The target, a bacteriophage protein from Pseudomonadota or possibly one domain of it, has the sequence: MTTKASTGLRNHMLATGSLKATLDGGFLELYGCPEVSIPATADAALDPAVHKLLARIYSDGTSAGLTLSATAADGFIEKLSTQTWTGTVIESGTVRFFRFVGASDAGGLSITLPRLQGTVARAGADLNITSVDLAVGAPQAVNFFSIALPAF

The starting design, a 90-residue minibinder, has the sequence: DEFERRLLERLEVIEEMVLREIERGNASMAFKLMDVYLELLRRGEITERTFWRAVRFFDMVHARMQERFADSFEADFRRQFKRLRRVLRR

In silico complex, binder last:
Amino acid sequence: MTTKASTGLRNHMLATGSLKATLDGGFLELYGCPEVSIPATADAALDPAVHKLLARIYSDGTSAGLTLSATAADGFIEKLSTQTWTGTVIESGTVRFFRFVGASDAGGLSITLPRLQGTVARAGADLNITSVDLAVGAPQAVNFFSIALPAF
Amino acid sequence: DEFERRLLERLEVIEEMVLREIERGNASMAFKLMDVYLELLRRGEITERTFWRAVRFFDMVHARMQERFADSFEADFRRQFKRLRRVLRR
Repeated sequence: MTTKASTGLRNHMLATGSLKATLDGGFLELYGCPEVSIPATADAALDPAVHKLLARIYSDGTSAGLTLSATAADGFIEKLSTQTWTGTVIESGTVRFFRFVGASDAGGLSITLPRLQGTVARAGADLNITSVDLAVGAPQAVNFFSIALPAF
Repeated sequence: DEFERRLLERLEVIEEMVLREIERGNASMAFKLMDVYLELLRRGEITERTFWRAVRFFDMVHARMQERFADSFEADFRRQFKRLRRVLRR
């Protein structure tokens, strides 16, 4: 399995701008839910009763949007190396998936909003972190993050 | 197909060895095993399954190295990731 680009992200990349230009300034959100409840697409509406926002990741830990690297290489783009991507856990839970979203995205059903979604785990996921069991009040960092467009 | 399946099985064995060495605190051996991993990929045919498995594996290695060593081997990891990207772009 690979990360999932929303319809809005794919259309924007095809007609308007780059993946970087579209996602820069956004945030990485970490969600808890039962594994069977991970949304099948990034377009899908989140249900607050099921999909719990556990942490939102910022370039300054609190408010500033994230930046992807200035250049791409070999079909990859990554977290801007000079940024520190951190946030604070706002609800305890087990992380199952992430969404990279714009600042004004409330998580509803949308074919226009740019989103990137992937699984989160200790192993075998699109984003792997050291512990998926997050405790409210604890810091959470993402120190490596890459997006690929494969040649195939 | 059978070649892809055999490659994935070999990659999985090396992946487990890399992660075990990181957990033991032996970054040097982990990087040597990652060299083996990269060579297996280089000799094999890159498919959708092997591509994403390798990308996910390196992401996981970073998380484990961060946990075990903080950022002591960040530059070494970045060098290996660059090598991975070049192997995968074929």

The target site combines a largely hydrophobic patch, formed by F76, F144, A148, P150 and F152, with a loop from R122 to T130 that offers backbone groups for hydrogen bonding. Binder helix 3 spans both regions, while helix 4 covers part of the patch and reaches the target's acidic D74 and E78. Nothing here is measured in the laboratory: structures and changes in binding are all computed. Each mutant is compared with the parent sequence, the best design up to that point.

## Mutant 1: F51I/R89S

F51I/R89S is predicted to weaken binding. In the parent sequence, binder F51 rests against target F76, A148, P150 and F152, and binder R89 forms a salt bridge with target D74. Isoleucine lacks the broad ring and serine the charge, so either loss could matter. The mutant cannot be placed reliably on the target, leaving its contacts unknown.

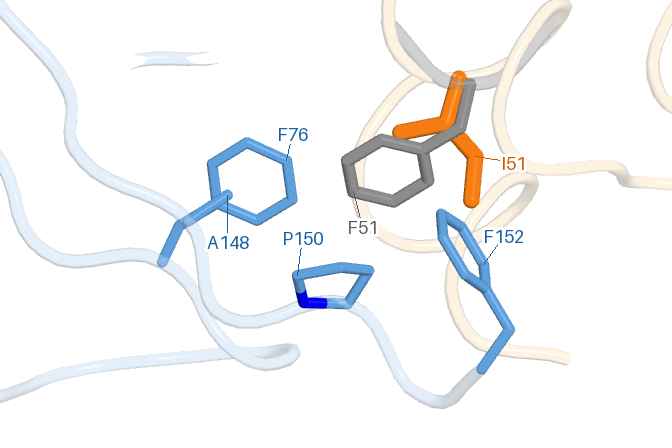
F51I overlaid on the parent pose near target F76, A148, P150 and F152, with the old side chain gray, the new one orange and target residues blue. The close-ups each come from a single predicted structure, whose polar contacts are dashed; the text goes by what most predictions agree on, which may be fewer bonds.

## Mutant 2: F51T/W52N

F51T/W52N ranks lower. Binder W52 adjoins F51 on helix 3 and lies against target T2, A148 and P150. Exchanging both rings for small polar groups probably leaves much of the hydrophobic patch uncovered, although no dependable complex emerges to confirm this.

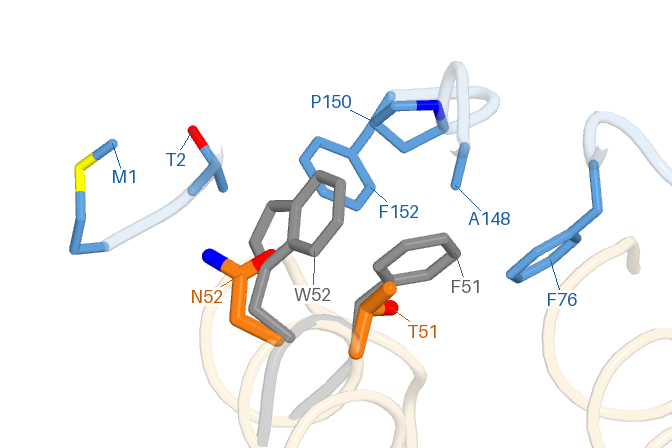
F51T/W52N overlaid on the parent pose, with target T2, F76, A148, P150 and F152.

## Mutant 3: W52Y/D59R

With W52Y/D59R, computed binding goes down. Binder D59 normally hydrogen bonds to target N128, including its backbone, and a long, positive arginine is unlikely to reproduce that geometry. Tyrosine also shrinks the ring at position 52. The mutant's placement is uncertain, and the two effects cannot be separated.

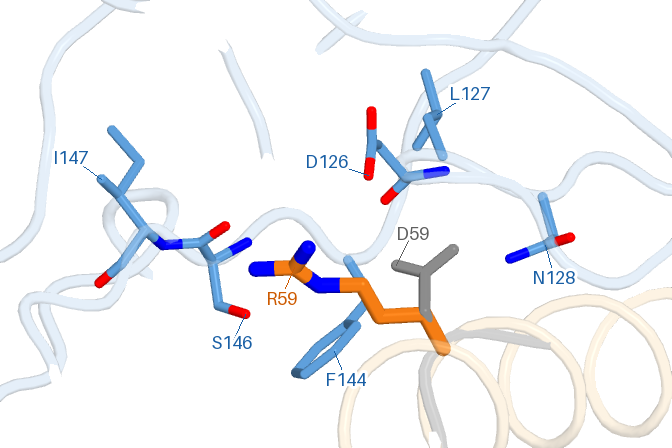
D59R superimposed on the parent pose, among target D126, L127, N128 and F144.

## Mutant 4: F51Y/A63N

F51Y/A63N ranks below the parent sequence. Tyrosine keeps the ring at binder position 51 but adds a hydroxyl in nonpolar surroundings, while asparagine puts an amide where binder A63 meets target I129. Burying either polar group without a partner may be costly, though the mutant gives no trustworthy pose to inspect.

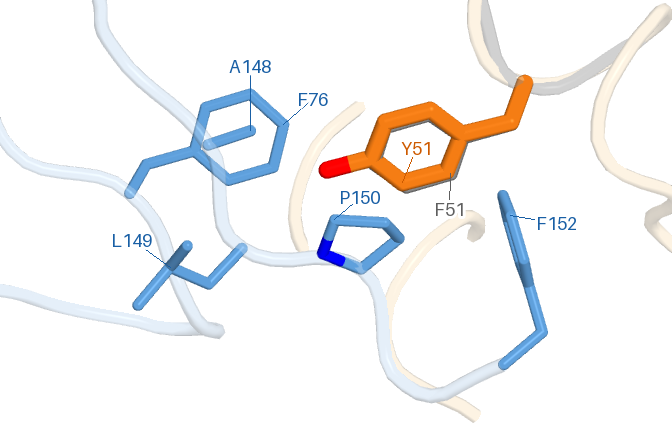
F51Y overlaid on the parent pose, beside target F76, A148, P150 and F152.

## Mutant 5: R78K/R89N

The helix 4 pair R78K/R89N is predicted to weaken binding. Binder R78 forms a salt bridge with target E78, hydrogen bonds to the backbone of target N143 and leans on target F144. Lysine retains the charge without the flat guanidinium group, and asparagine at 89 cannot form a salt bridge with target D74. With the new pose unresolved, either remains a plausible cause.

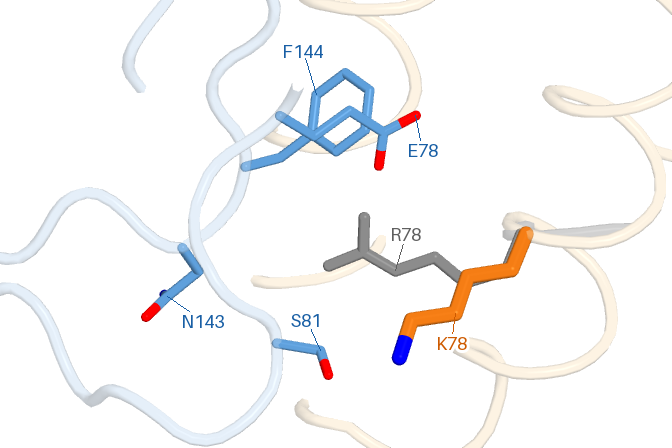
R78K superimposed on the parent pose, with target E78, S81, N143 and F144.

## Mutant 6: D59I/E67K

D59I/E67K leaves computed binding about the same, and the parent sequence is retained. Binder D59 and E67 contact target N128 and T130, respectively, whereas neither replacement has a persistent partner. The binder also adopts a different pose, so the tie does not show that these residues are dispensable in the original arrangement.

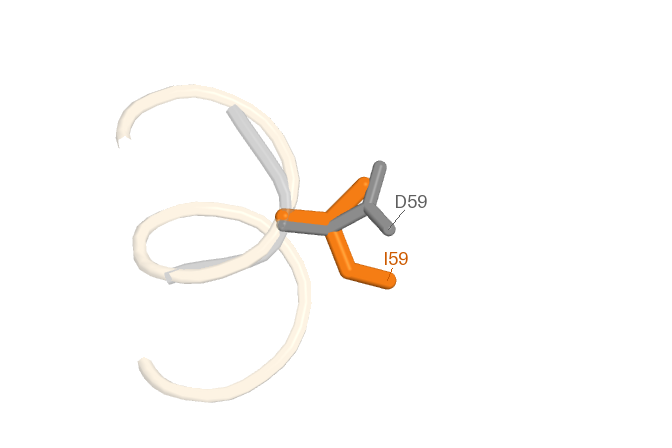
D59I with the parent binder laid onto the new pose, where no target residue is near enough to draw.

## Mutant 7: E48A/W52Y

Computed binding falls with E48A/W52Y. Alanine removes most of the binder side chain that touches target F152, and tyrosine offers less surface than tryptophan to target T2, A148 and P150. Both mutants containing W52Y lack a well-defined pose, which casts suspicion on that substitution without isolating it.

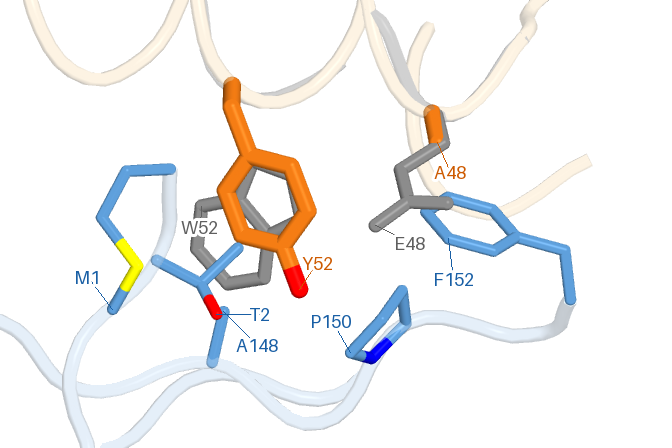
E48A/W52Y overlaid on the parent pose, near target T2, A148, P150 and F152.

## Mutant 8: F3S/M60S

F3S/M60S is predicted to strengthen binding greatly and becomes the parent sequence. Binder M60 lies against target A123 and N128. Serine keeps the A123 contact and adds hydrogen bonds to target N128 and the backbone of target G124. Nearby, binder R64 gains hydrogen bonds to the backbone of target I129 and T130, and binder R56 now touches target G124.

A small hydroxyl-bearing side chain may let helix 3 settle against the loop more closely than methionine allows. Position 3, on helix 1, has no lasting target contact before or after, so M60S is the likelier cause, although it is not tested alone.

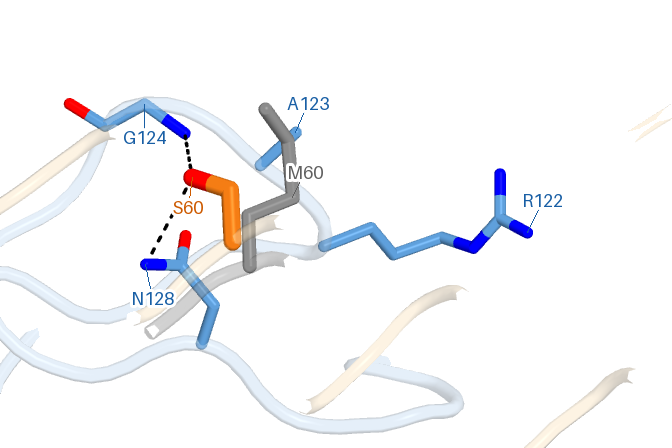
M60S with target R122, A123, G124 and N128.

## Mutant 9: L19M/A70G

L19M/A70G ranks higher, and both substitutions are carried forward. Binder position 19 is on helix 1 and position 70 is in a loop, and neither engages the target consistently in either design. The contacts do not explain the gain.

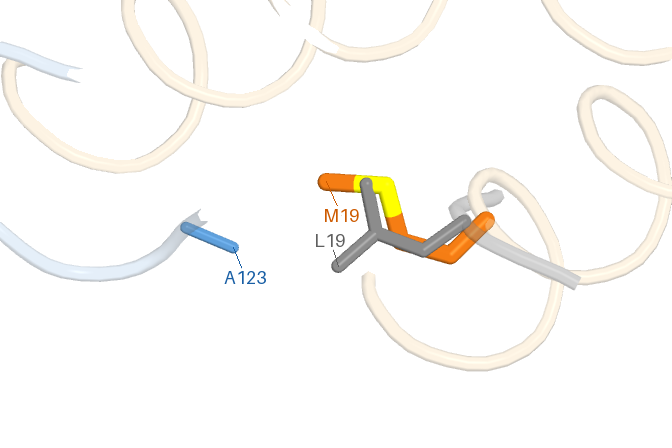
L19M with target A123.

## Mutant 10: F51H/F81Y

Computed binding drops sharply with F51H/F81Y. In the parent sequence, binder F51 and F81 both meet target F76, and F81, on helix 4, also contacts target E78 and F144. The replacements are aromatic but more polar, suggesting that a ring alone does not satisfy this patch. No reliable placement is available to check that reading.

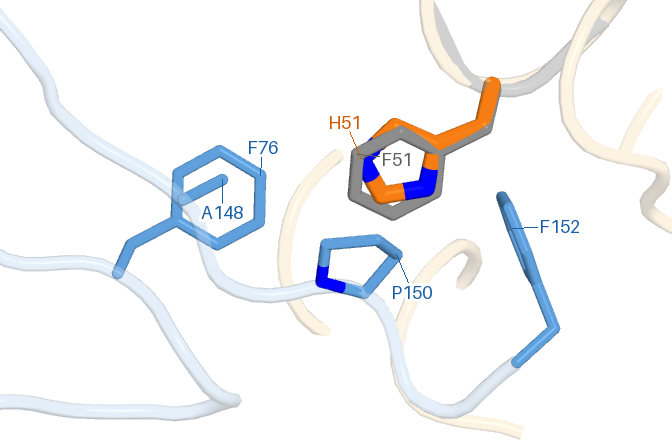
F51H superimposed on the parent pose, among target F76, A148, P150 and F152.

## Mutant 11: F81A/R85K

F81A/R85K ranks far lower. Alanine removes the binder ring that meets target F76 and F144. Binder R85 lies along target F76 and forms salt bridges with target D74 and E78, an arrangement that lysine may not match despite its charge. The pose is again uncertain, but a loosening of helix 4 is a reasonable inference.

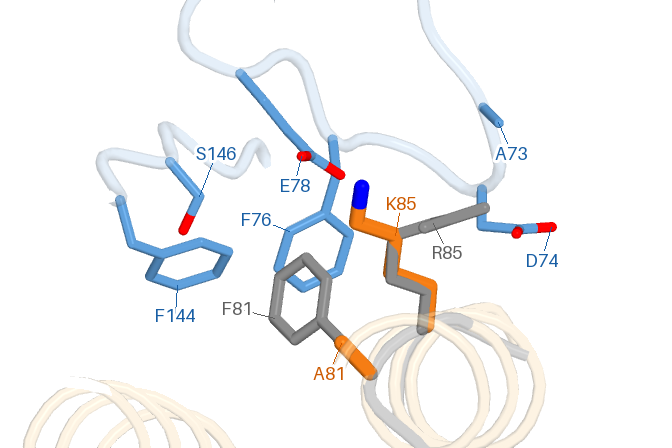
F81A/R85K overlaid on the parent pose, with target D74, F76, E78 and F144.

## Mutant 12: W52S/E67S

W52S/E67S is predicted to weaken binding substantially. Binder S52 only grazes target T2 and loses the tryptophan's contacts with target A148 and P150. Binder S67 scarcely reaches target T130 and lacks the salt bridge that E67 makes with target R122 in the current parent sequence. Binder R64 also lets go of target R122, and binder Q66 of target T130. The serines appear too short to hold their respective parts of helix 3 against the site.

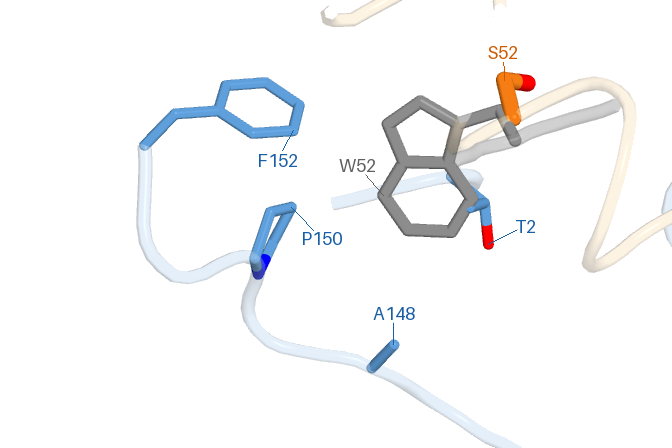
W52S with target T2, A148, P150 and F152.

## Mutant 13: W52L/S60Y

W52L/S60Y ranks far below the parent sequence. Leucine reaches target T2 but not A148 or P150, so hydrophobicity alone does not seem to replace tryptophan. Binder Y60 lies against target R122, A123 and N128 without the hydrogen bonds of serine. Although binder F51 gains contact with target T2, binder A63, Q66 and E67 lose their interactions with target I129, T130 and R122, respectively. The bulky tyrosine may be wedging the helix away from the loop.

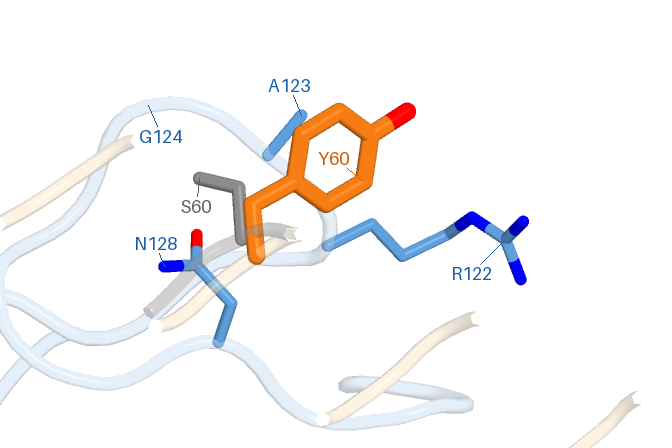
S60Y with target R122, A123, G124 and N128.

## Mutant 14: S60N/R64S

With S60N/R64S, computed binding goes down steeply. Binder N60 hydrogen bonds to the backbone of target R122 but gives up the serine's bonds to target G124 and N128. Binder S64 makes no sustained contact, whereas arginine bonds to the target backbone at R122, I129 and T130. Binder A63 and Q66 lose loop contacts too, and a new backbone hydrogen bond from binder R56 to target N128 evidently does not compensate. The loop seems to need particular side-chain lengths as well as polarity.

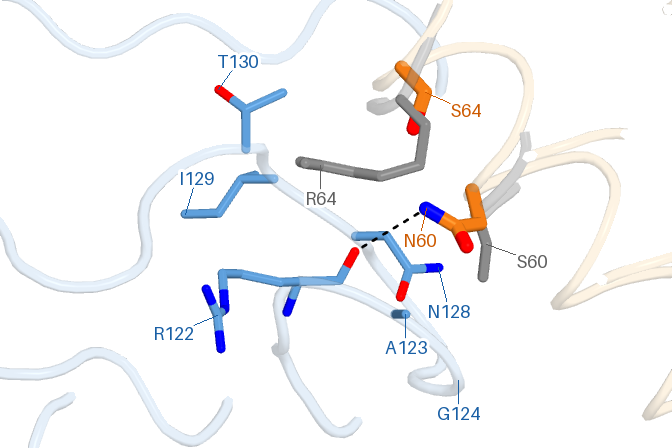
S60N/R64S with target R122, G124, N128, I129 and T130.

## Mutant 15: R10A/A63V

R10A/A63V is predicted to strengthen binding, and both substitutions are kept. Binder V63 meets target N128 and I129, as alanine does, and its extra methyl groups may fill that space better. Position 10, on helix 1, has no regular target partner in either form. Binder D59 and Q66 lose contact with target F144 and T130, respectively, and binder E67 loses its salt bridge to target R122. The contacts therefore explain the gain poorly, and neither substitution can be credited alone.

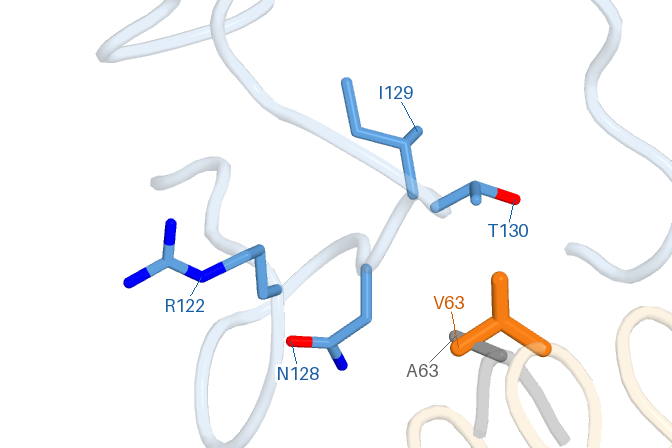
A63V with target R122, N128, I129 and T130.

## The resulting design

Mutant 15 is the best design overall and ranks far higher than the start. It carries F3S/R10A/L19M/M60S/A63V/A70G, giving the sequence: DESERRLLEALEVIEEMVMREIERGNASMAFKLMDVYLELLRRGEITERTFWRAVRFFDSVHVRMQERFGDSFEADFRRQFKRLRRVLRR

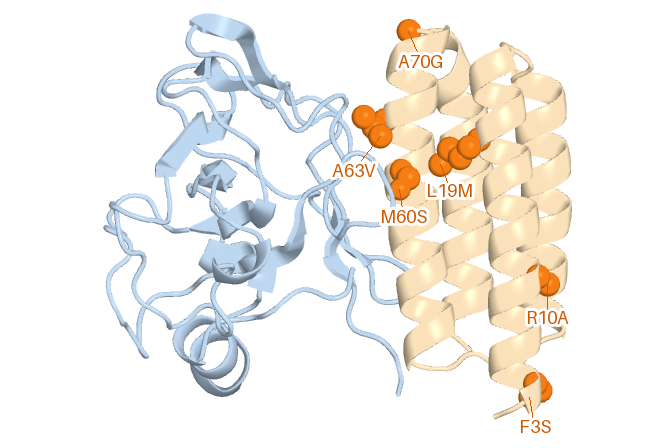
The whole final complex, with the target pale blue, the binder pale orange and side chains that differ from the start as orange spheres.

Over the target's hydrophobic patch, the predictions favor large aromatic binder residues: phenylalanine at 51 and 81 and tryptophan at 52. Every mutant that makes these smaller or more polar ranks lower. They also favor keeping binder arginines 78, 85 and 89 opposite target E78 and D74, with no sign that lysine is an adequate replacement. Because substitutions come in pairs, these preferences for individual positions are inferences.

Along the target loop from R122 to T130, the predictions favor a small hydrogen-bonding serine at binder position 60, a compact nonpolar residue such as valine at 63, and an arginine at 64 long enough to reach the target backbone. Binder R56 and D59 support this pose by pairing with target D126 and N128. The changes to avoid here are added bulk at 60, a polar amide at 63 and a short side chain at 64.